# Shaping an antibody against a Streptomyces ArsR regulator

The target is an ArsR family transcriptional regulator from Streptomyces, or possibly one domain of it.

Target sequence: MTKLRERKNNRKAVLRFLYGAVEHNRPEVSGSALRAELGLPDEDLFAACVYLADDGLINVEWTSHRTPAAVSLTHDGIRLMEEREEEGEEGEEREIQE

The starting binder is an antibody Fv: VH: QVQLVQSGAEVKKPGASVKVSCKASGYTEHINLIHWVRQAPGQGLEYMGWIPINGDITNYAQKFQGRVTMTRDTSISTVYMEVRRLRSDDTAVYYCATMNIRNGVWGQGTLVTVSS VL: DIVMTQSPSSLSASVGDRVTITCRASQNIDDGLHWYQHEPGKAPKLLIYAASILAGGVTSRFSGSGSGTDFTLTISTLQPEDFATYYCLQREDLPGTFGGGTKVDIK

Predicted structure:
């Protein structure tokens, strides 16, 4: 898989994890929980979270070590995930099979 | 809905420093990153770096490493960008911006003139 | 840092002309390319995001295409208000990078 496709997959994984947390009444998750779930190198997690925060899809509280301390979906992030579940979820599953 | 208001124009001598402020107001809950961009006279837009509203990290374009410092004061929703050891080619309009697709907004710009 | 190479640096065109501007990224950025319009004395204005999606309120005379490393902004029928400088920007990988700009002047 190319490095760019891995970055896009990491962003999707962050959004899915946070959306699942919202569905279980956990509006904010710790950075350590996010790291543990995704199993990403810190640099890759940093890049994904910065990208999503820059797009206004997540809120991030940062440590001084360039890692997330706390992460949550914004209202825009929640709406995006609701739309993706209705329209684009099948496409993402096909990408995994490729 | 969201505004970014920058500090006023500045005139500086070579070797000095300048610190430009950028205050966010309005619906700011979804502002996560502030970007800084400049434009020297007769030149294109030049990306300088970004700073998050929440957290003590920064990211600078390679050209500006070592001369630029970005800081924040979350109590007043303000970020700062400082350029040290000013040269005449640092004369430019400096902008702060959010770049999220739906609500991206730019500050009005701050002219910094460096002349002897 | 990703280098964005934009061409041409300037062009002269008449009202009604079709204008094409290109950007090339030094590495694959998929669709992470954005186009801005900039008039002197004003803040830059987002026209196209994610390579091809029109920003809100932007006329359909503007269109964008491309993915990977090669991207194109097209103005189908140039209007008097379109004489400005255009920039591509990548934010796919930190820090962001602008292209050198394309000044579109009246012929």
């Amino acid at each position: 898989m190319t490095k760019l496709r891995e970055r896009k997959n990491n962003r999707k994984a962050v959004l899915r994890f946070l959306y699942g947390a919202v569905e279980h009444n956990r509006p904010e998750v710790s950075g350590s929980a996010l790291r543990a779930e995704l199993g990403l190198p810190d640099e890759d997690l940093f890049a994904a979270c910065v990208y999503l925060a820059d797009d206004g899809l997540i809120n991030v509280e940062w440590t001084s070590h360039r890692t997330p301390a706390a992460v949550s979906l914004t209202h825009d992030g929640i709406r995006l995930m609701e739309e993706r579940e209705e329209e684009g979820e099948e496409g993402e599953e096909r990408e995994i099979q490729e | 809905q969201v505004q970014l208001v920058q500090s006023g124009a500045e005139v500086k001598k070579p070797g000095a420093s300048v610190k430009v402020s950028c205050k966010a107001s309005g619906y700011t809950e979804h502002i996560n990153l502030i970007h800084w961009v400049r434009q020297a006279p007769g030149q294109g837009l030049e990306y300088m770096g970004w700073i998050p509203i929440n957290g003590d990290i920064t990211n600078y374009a390679q050209k500006f490493q070592g001369r630029v410092t970005m800081t924040r004061d979350t109590s007043i929703s303000t970020v700062y960008m400082e350029v040290r050891r000013l040269r005449s080619d640092d004369t430019a309009v400096y902008y702060c911006a959010t770049m999220n697709i739906r609500n991206g907004v730019w500050g009005q710009g701050t002219l910094v003139t460096v002349s002897s | 840092d990703i280098v964005m190479t934009q061409s041409p640096s300037s062009l002269s065109a008449s009202v009604g002309d079709r204008v094409t501007i290109t950007c090339r990224a030094s590495q694959n950025i998929d669709d992470g390319l954005h186009w801005y319009q900039h008039e002197p004395g004003k803040a830059p204005k987002l026209l196209i995001y994610a390579a091809s999606i029109l920003a809100g309120g932007v006329t359909s005379r503007f269109s964008g295409s491309g993915s990977g490393t090669d991207f194109t902004l097209t103005i189908s029928t140039l209007q008097p208000e379109d004489f400005a400088t255009y920039y591509c920007l990548q934010r796919e990988d930190l820090p962001g990078t602008f292209g050198g700009g394309t000044k579109v002047d009246i012929k």

Numbering runs sequentially along each chain rather than following an antibody scheme. The target's site offers a basic helical stretch (R7, K8 and R11, beside L4), a hydrophobic surface (F46, V50, Y51 and W62) and an acidic group (D54, D55 and D76). All structures and outcomes here are computed predictions, not measurements.

Each candidate is built on and compared with the parent sequence, the best design so far.

## Candidate 1

Heavy-chain N100→H + light-chain L94→F ranks worse. The histidine lies against target D55 just as the asparagine does, while the phenylalanine finds no stable partner. Contacts shift elsewhere, including the loss of a salt bridge from light-chain D93 to target R7, but neither edit can be singled out.

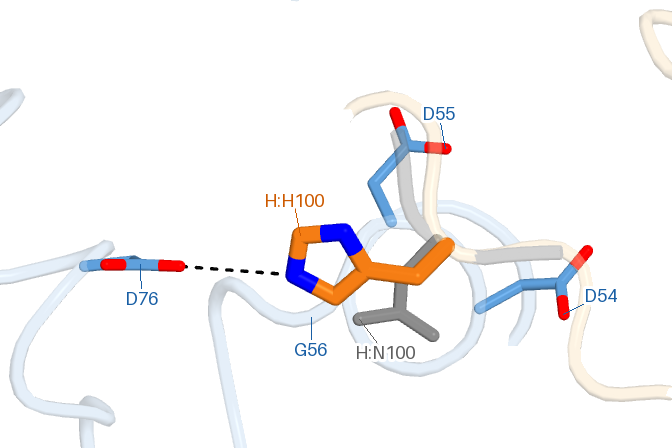
Heavy-chain N100→H near target D54, D55, G56 and D76, with the old side chain gray, the new one orange and target residues blue. Only one of the repeated predictions is pictured each time, with dashes for its possible hydrogen bonds; the discussion ignores those that don't recur across predictions.

## Candidate 2

Heavy-chain H30→N + I101→P ranks better and becomes the parent sequence. The smaller asparagine settles against target T74, which the histidine only grazes. The proline, like the isoleucine, hardly reaches target D55. A closer fit or a stiffer CDR-H3 loop may explain the gain.

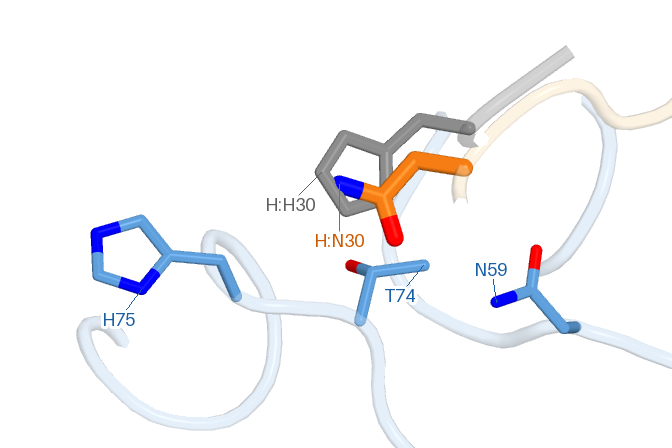
Heavy-chain H30→N beside target N59, T74 and H75.

## Candidate 3

With heavy-chain N54→Q + N100→Y and light-chain D30→Y + R91→K, the design ranks far worse. Heavy-chain position 54 loses its backbone hydrogen bond with target W62, and light-chain position 30 its salt bridge to target K8. A new hydrogen bond from heavy-chain Y100 to target D76 apparently cannot compensate. The new lysine preserves the bridge to target D54.

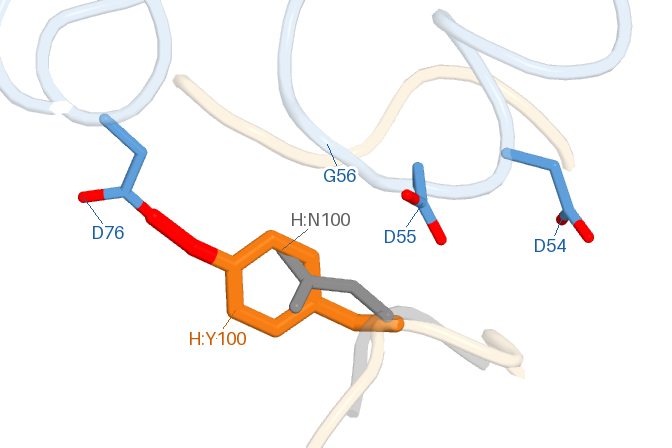
Heavy-chain N100→Y among target D54, D55, G56 and D76.

## Candidate 4

Heavy-chain W50→L + light-chain E92→F ranks far worse, and no reliable complex is predicted. In the parent sequence, the tryptophan covers target F46 and V50, and the glutamate pairs with target R11. Shrinking a hydrophobic anchor while removing a charge plausibly undermines both patches.

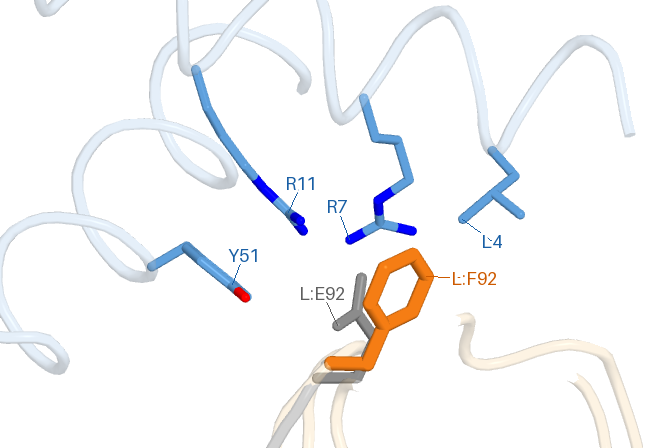
Light-chain E92→F with target L4, R7, R11 and Y51.

## Candidate 5

Heavy-chain L33→K + light-chain D30→H ranks far worse, leaving the antibody's placement uncertain. The leucine normally rests against target D54. Lysine might seem a good partner for that acid, but light-chain R91 already pairs with it, and burying another charge could be costly. The histidine also removes the acid facing target K8.

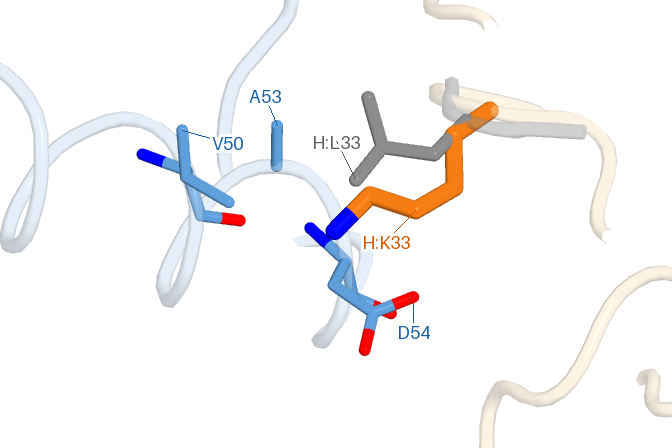
Heavy-chain L33→K, overlaid on the parent sequence's pose, near target V50, A53 and D54.

## Candidate 6

The pair heavy-chain L33→V + N54→I ranks far worse. Valine keeps the contact with target D54 and adds target A53. Isoleucine still meets target E61, but the backbone hydrogen bond with target W62 disappears, perhaps because a β-branched residue changes the loop's shape.

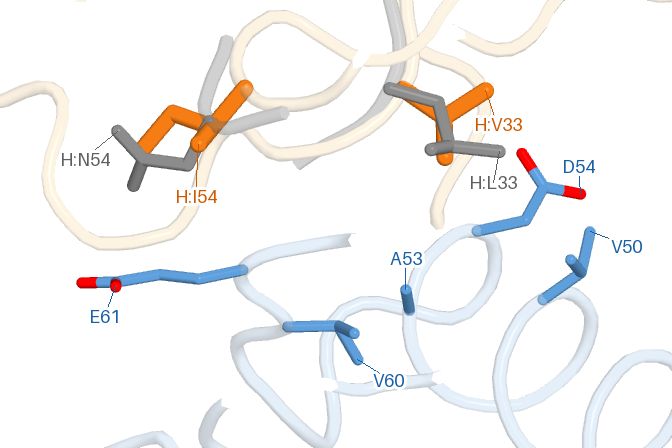
Heavy-chain N54→I and L33→V with target V50, A53, D54, V60 and E61.

## Candidate 7

Heavy-chain G55→D + I57→L with light-chain D30→S + L94→I ranks far worse. The modelled arrangement is too uncertain to read new contacts from. Heavy-chain I57 normally fits against target F46, W62, S64 and R66, where even an isomer might fit poorly. Losing the glycine's flexibility or the charge opposite target K8 could also matter.

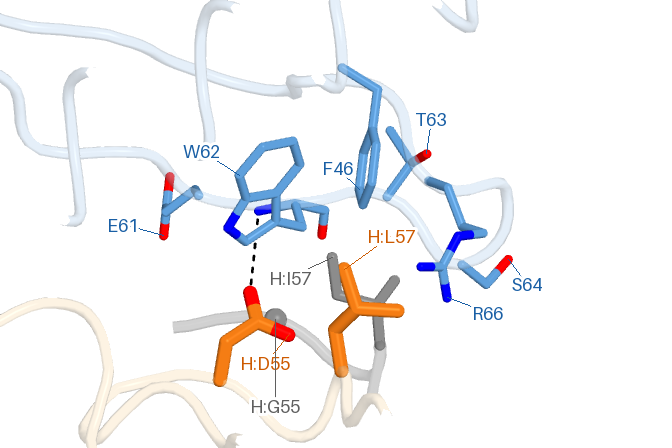
Heavy-chain I57→L and G55→D near target F46, W62, S64 and R66.

## Candidate 8

Combining heavy-chain E29→S + N30→L + N100→G with light-chain D93→G gives a design that ranks far worse. The leucine gives up the contact with target T74, and heavy-chain R102 no longer packs against target D76. These losses may outweigh a new backbone hydrogen bond between heavy-chain G100 and target D54.

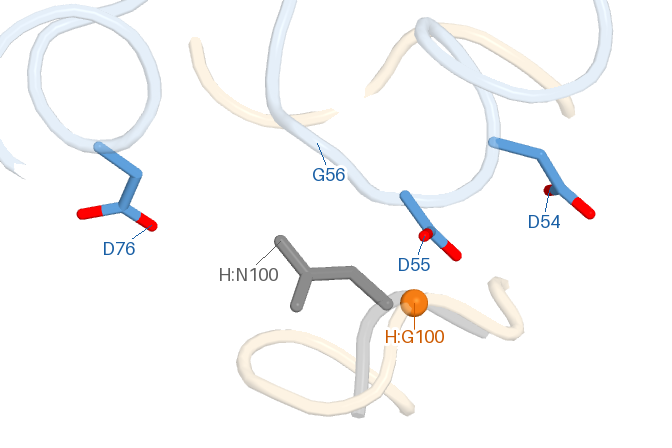
Heavy-chain N100→G beside target D54, D55, G56 and D76.

## Candidate 9

Heavy-chain N32→Y + N54→H + M99→R + R102→I ranks far worse and yields no trustworthy docking. Isoleucine cannot replace the arginine's salt bridge to target D76, and larger side chains may crowd target A53 and D54. The cause remains unresolved among the four edits.

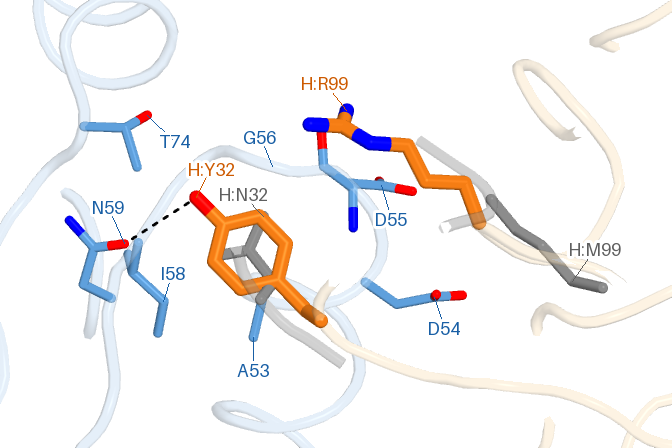
Heavy-chain N32→Y and M99→R around target A53, D54, D55 and N59.

## Candidate 10

Heavy-chain P52→I with light-chain G32→N + R91→K + G96→H ranks better, and all four edits carry forward. Isoleucine reaches target F46 as well as W62, while asparagine adds a contact with target Y51 that glycine lacks. Lysine maintains the salt bridge to target D54, and histidine makes no lasting contact. Fuller coverage of the aromatic surface is a likely benefit.

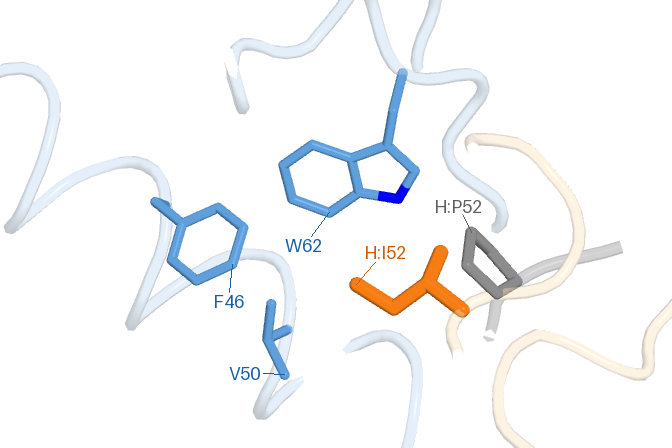
Heavy-chain P52→I with target F46, V50 and W62.

## Candidate 11

Heavy-chain I53→F + G55→A + D56→P with light-chain L94→E ranks better, giving a new parent sequence. Alanine's methyl group rests on target W62, which glycine only brushes. The other three new residues have no consistent target contact, so any contribution is probably indirect, such as proline setting the loop's shape. Heavy-chain L33 now reaches target V50, and heavy-chain W50 regains target F46.

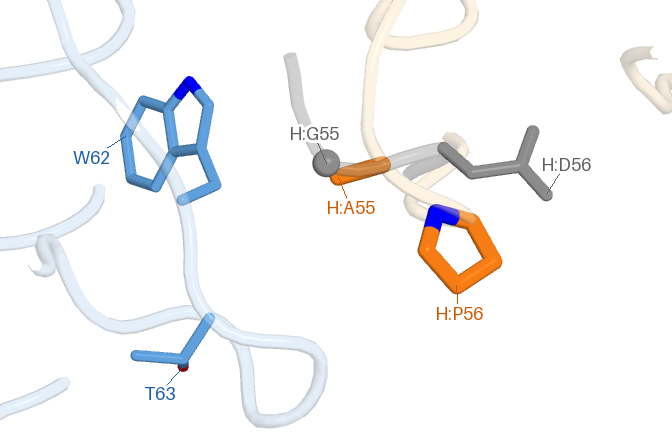
Heavy-chain G55→A and D56→P beside target W62 and T63.

## Candidate 12

Heavy-chain L33→V + I57→V ranks worse. Each side chain loses one carbon and a hydrophobic partner: target V50 for the first, target W62 for the second. Valine seems too short to fill these spaces.

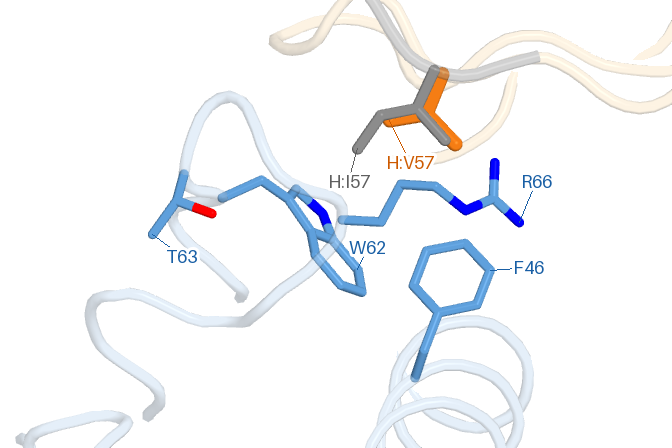
Heavy-chain I57→V with target F46, W62, T63 and R66.

## Candidate 13

Light-chain D30→G + N32→D ranks about the same, so the parent sequence stands. Glycine drops the salt bridge to target K8, while the new aspartate keeps asparagine's hydrogen bond and packing with target Y51. Light-chain D93 gains a bridge to target R7, which may offset the loss.

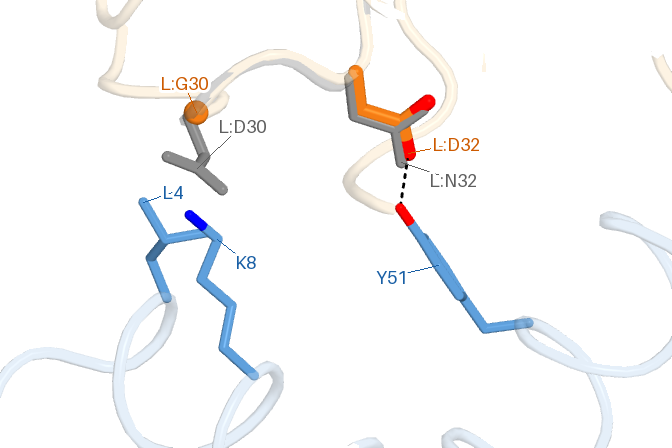
Light-chain D30→G and N32→D near target L4, K8 and Y51.

## Candidate 14

After light-chain E92→W + D93→K, the design ranks worse. Tryptophan lies against target L4 and R7 but cannot reproduce glutamate's salt bridges to target R7 and R11. Lysine finds no partner and puts positive charge near a basic helix. Charge pairing appears more useful here than bulk.

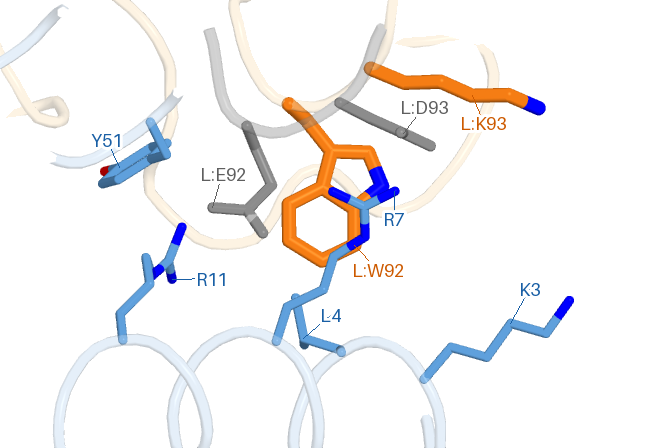
Light-chain E92→W and D93→K with target L4, R7 and R11.

## Candidate 15

Heavy-chain M99→Y with light-chain D30→Y + N32→L + D93→W ranks far worse. All three new aromatics touch the target, yet the salt bridge to target K8 and the hydrogen bond to target Y51 are gone. Added bulk seems a poor substitute for those polar interactions.

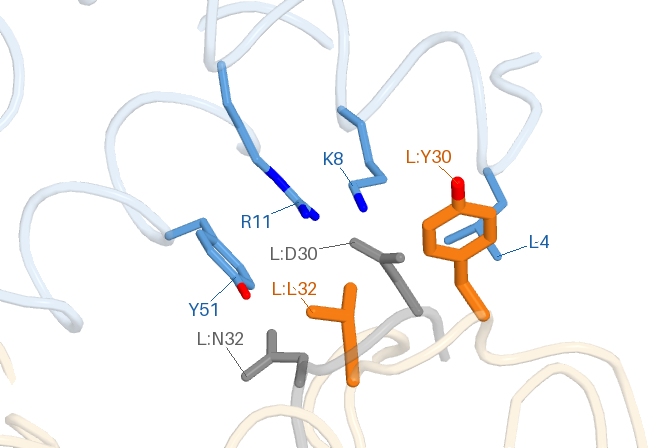
Light-chain D30→Y and N32→L near target L4, K8, R11 and Y51.

## Candidate 16

Heavy-chain N32→T + I57→V + N100→F with light-chain K91→Y ranks far worse. Tyrosine trades the salt bridge to target D54 for packing on target Y51, and valine keeps target F46 but loses target W62 and R66. Either loss could contribute.

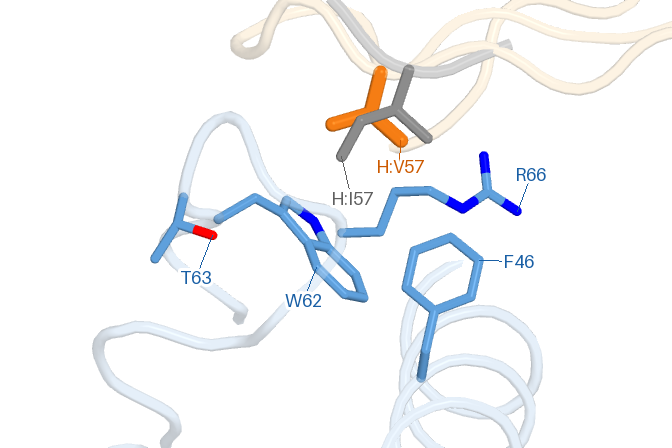
Heavy-chain I57→V among target F46, W62, T63 and R66.

## What this target wants

Candidate 11 is the best design and ranks far better than the start, with a confidently predicted interface. It carries heavy-chain H30→N + P52→I + I53→F + G55→A + D56→P + I101→P and light-chain G32→N + R91→K + L94→E + G96→H.

Final sequence: VH: QVQLVQSGAEVKKPGASVKVSCKASGYTENINLIHWVRQAPGQGLEYMGWIIFNAPITNYAQKFQGRVTMTRDTSISTVYMEVRRLRSDDTAVYYCATMNPRNGVWGQGTLVTVSS VL: DIVMTQSPSSLSASVGDRVTITCRASQNIDDNLHWYQHEPGKAPKLLIYAASILAGGVTSRFSGSGSGTDFTLTISTLQPEDFATYYCLQKEDEPHTFGGGTKVDIK

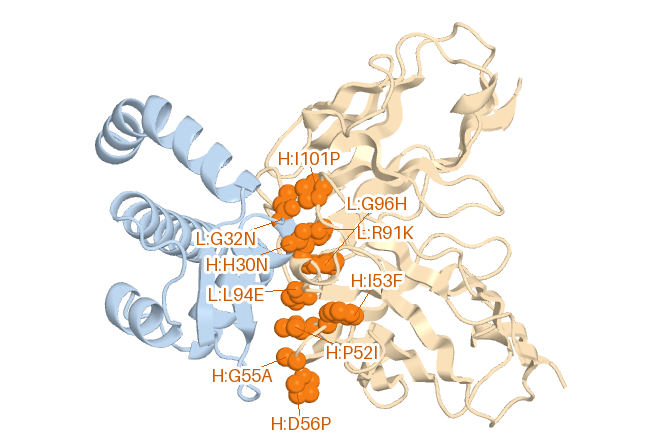
The final complex, with the target pale blue, the binder pale orange and side chains that differ from the start as orange spheres.

The predictions favor hydrophobic coverage of target F46, V50 and W62, supplied by heavy-chain L33, W50, I52, A55 and I57. Around the target's acids they favor bases and hydrogen-bond donors: light-chain K91 and heavy-chain H35 at target D54, and heavy-chain R102 at target D76. The basic helix suits acids, with light-chain E92 facing target R7 and R11. Light-chain D30 pairs with target K8, although it is dispensable in one combination. A small polar residue at light-chain position 32 suits target Y51.

The predictions disfavor shortening the hydrophobic side chains, exchanging charged partners for aromatics, and replacing heavy-chain N54. Because every candidate combines edits, these preferences are inferences from patterns rather than isolated effects.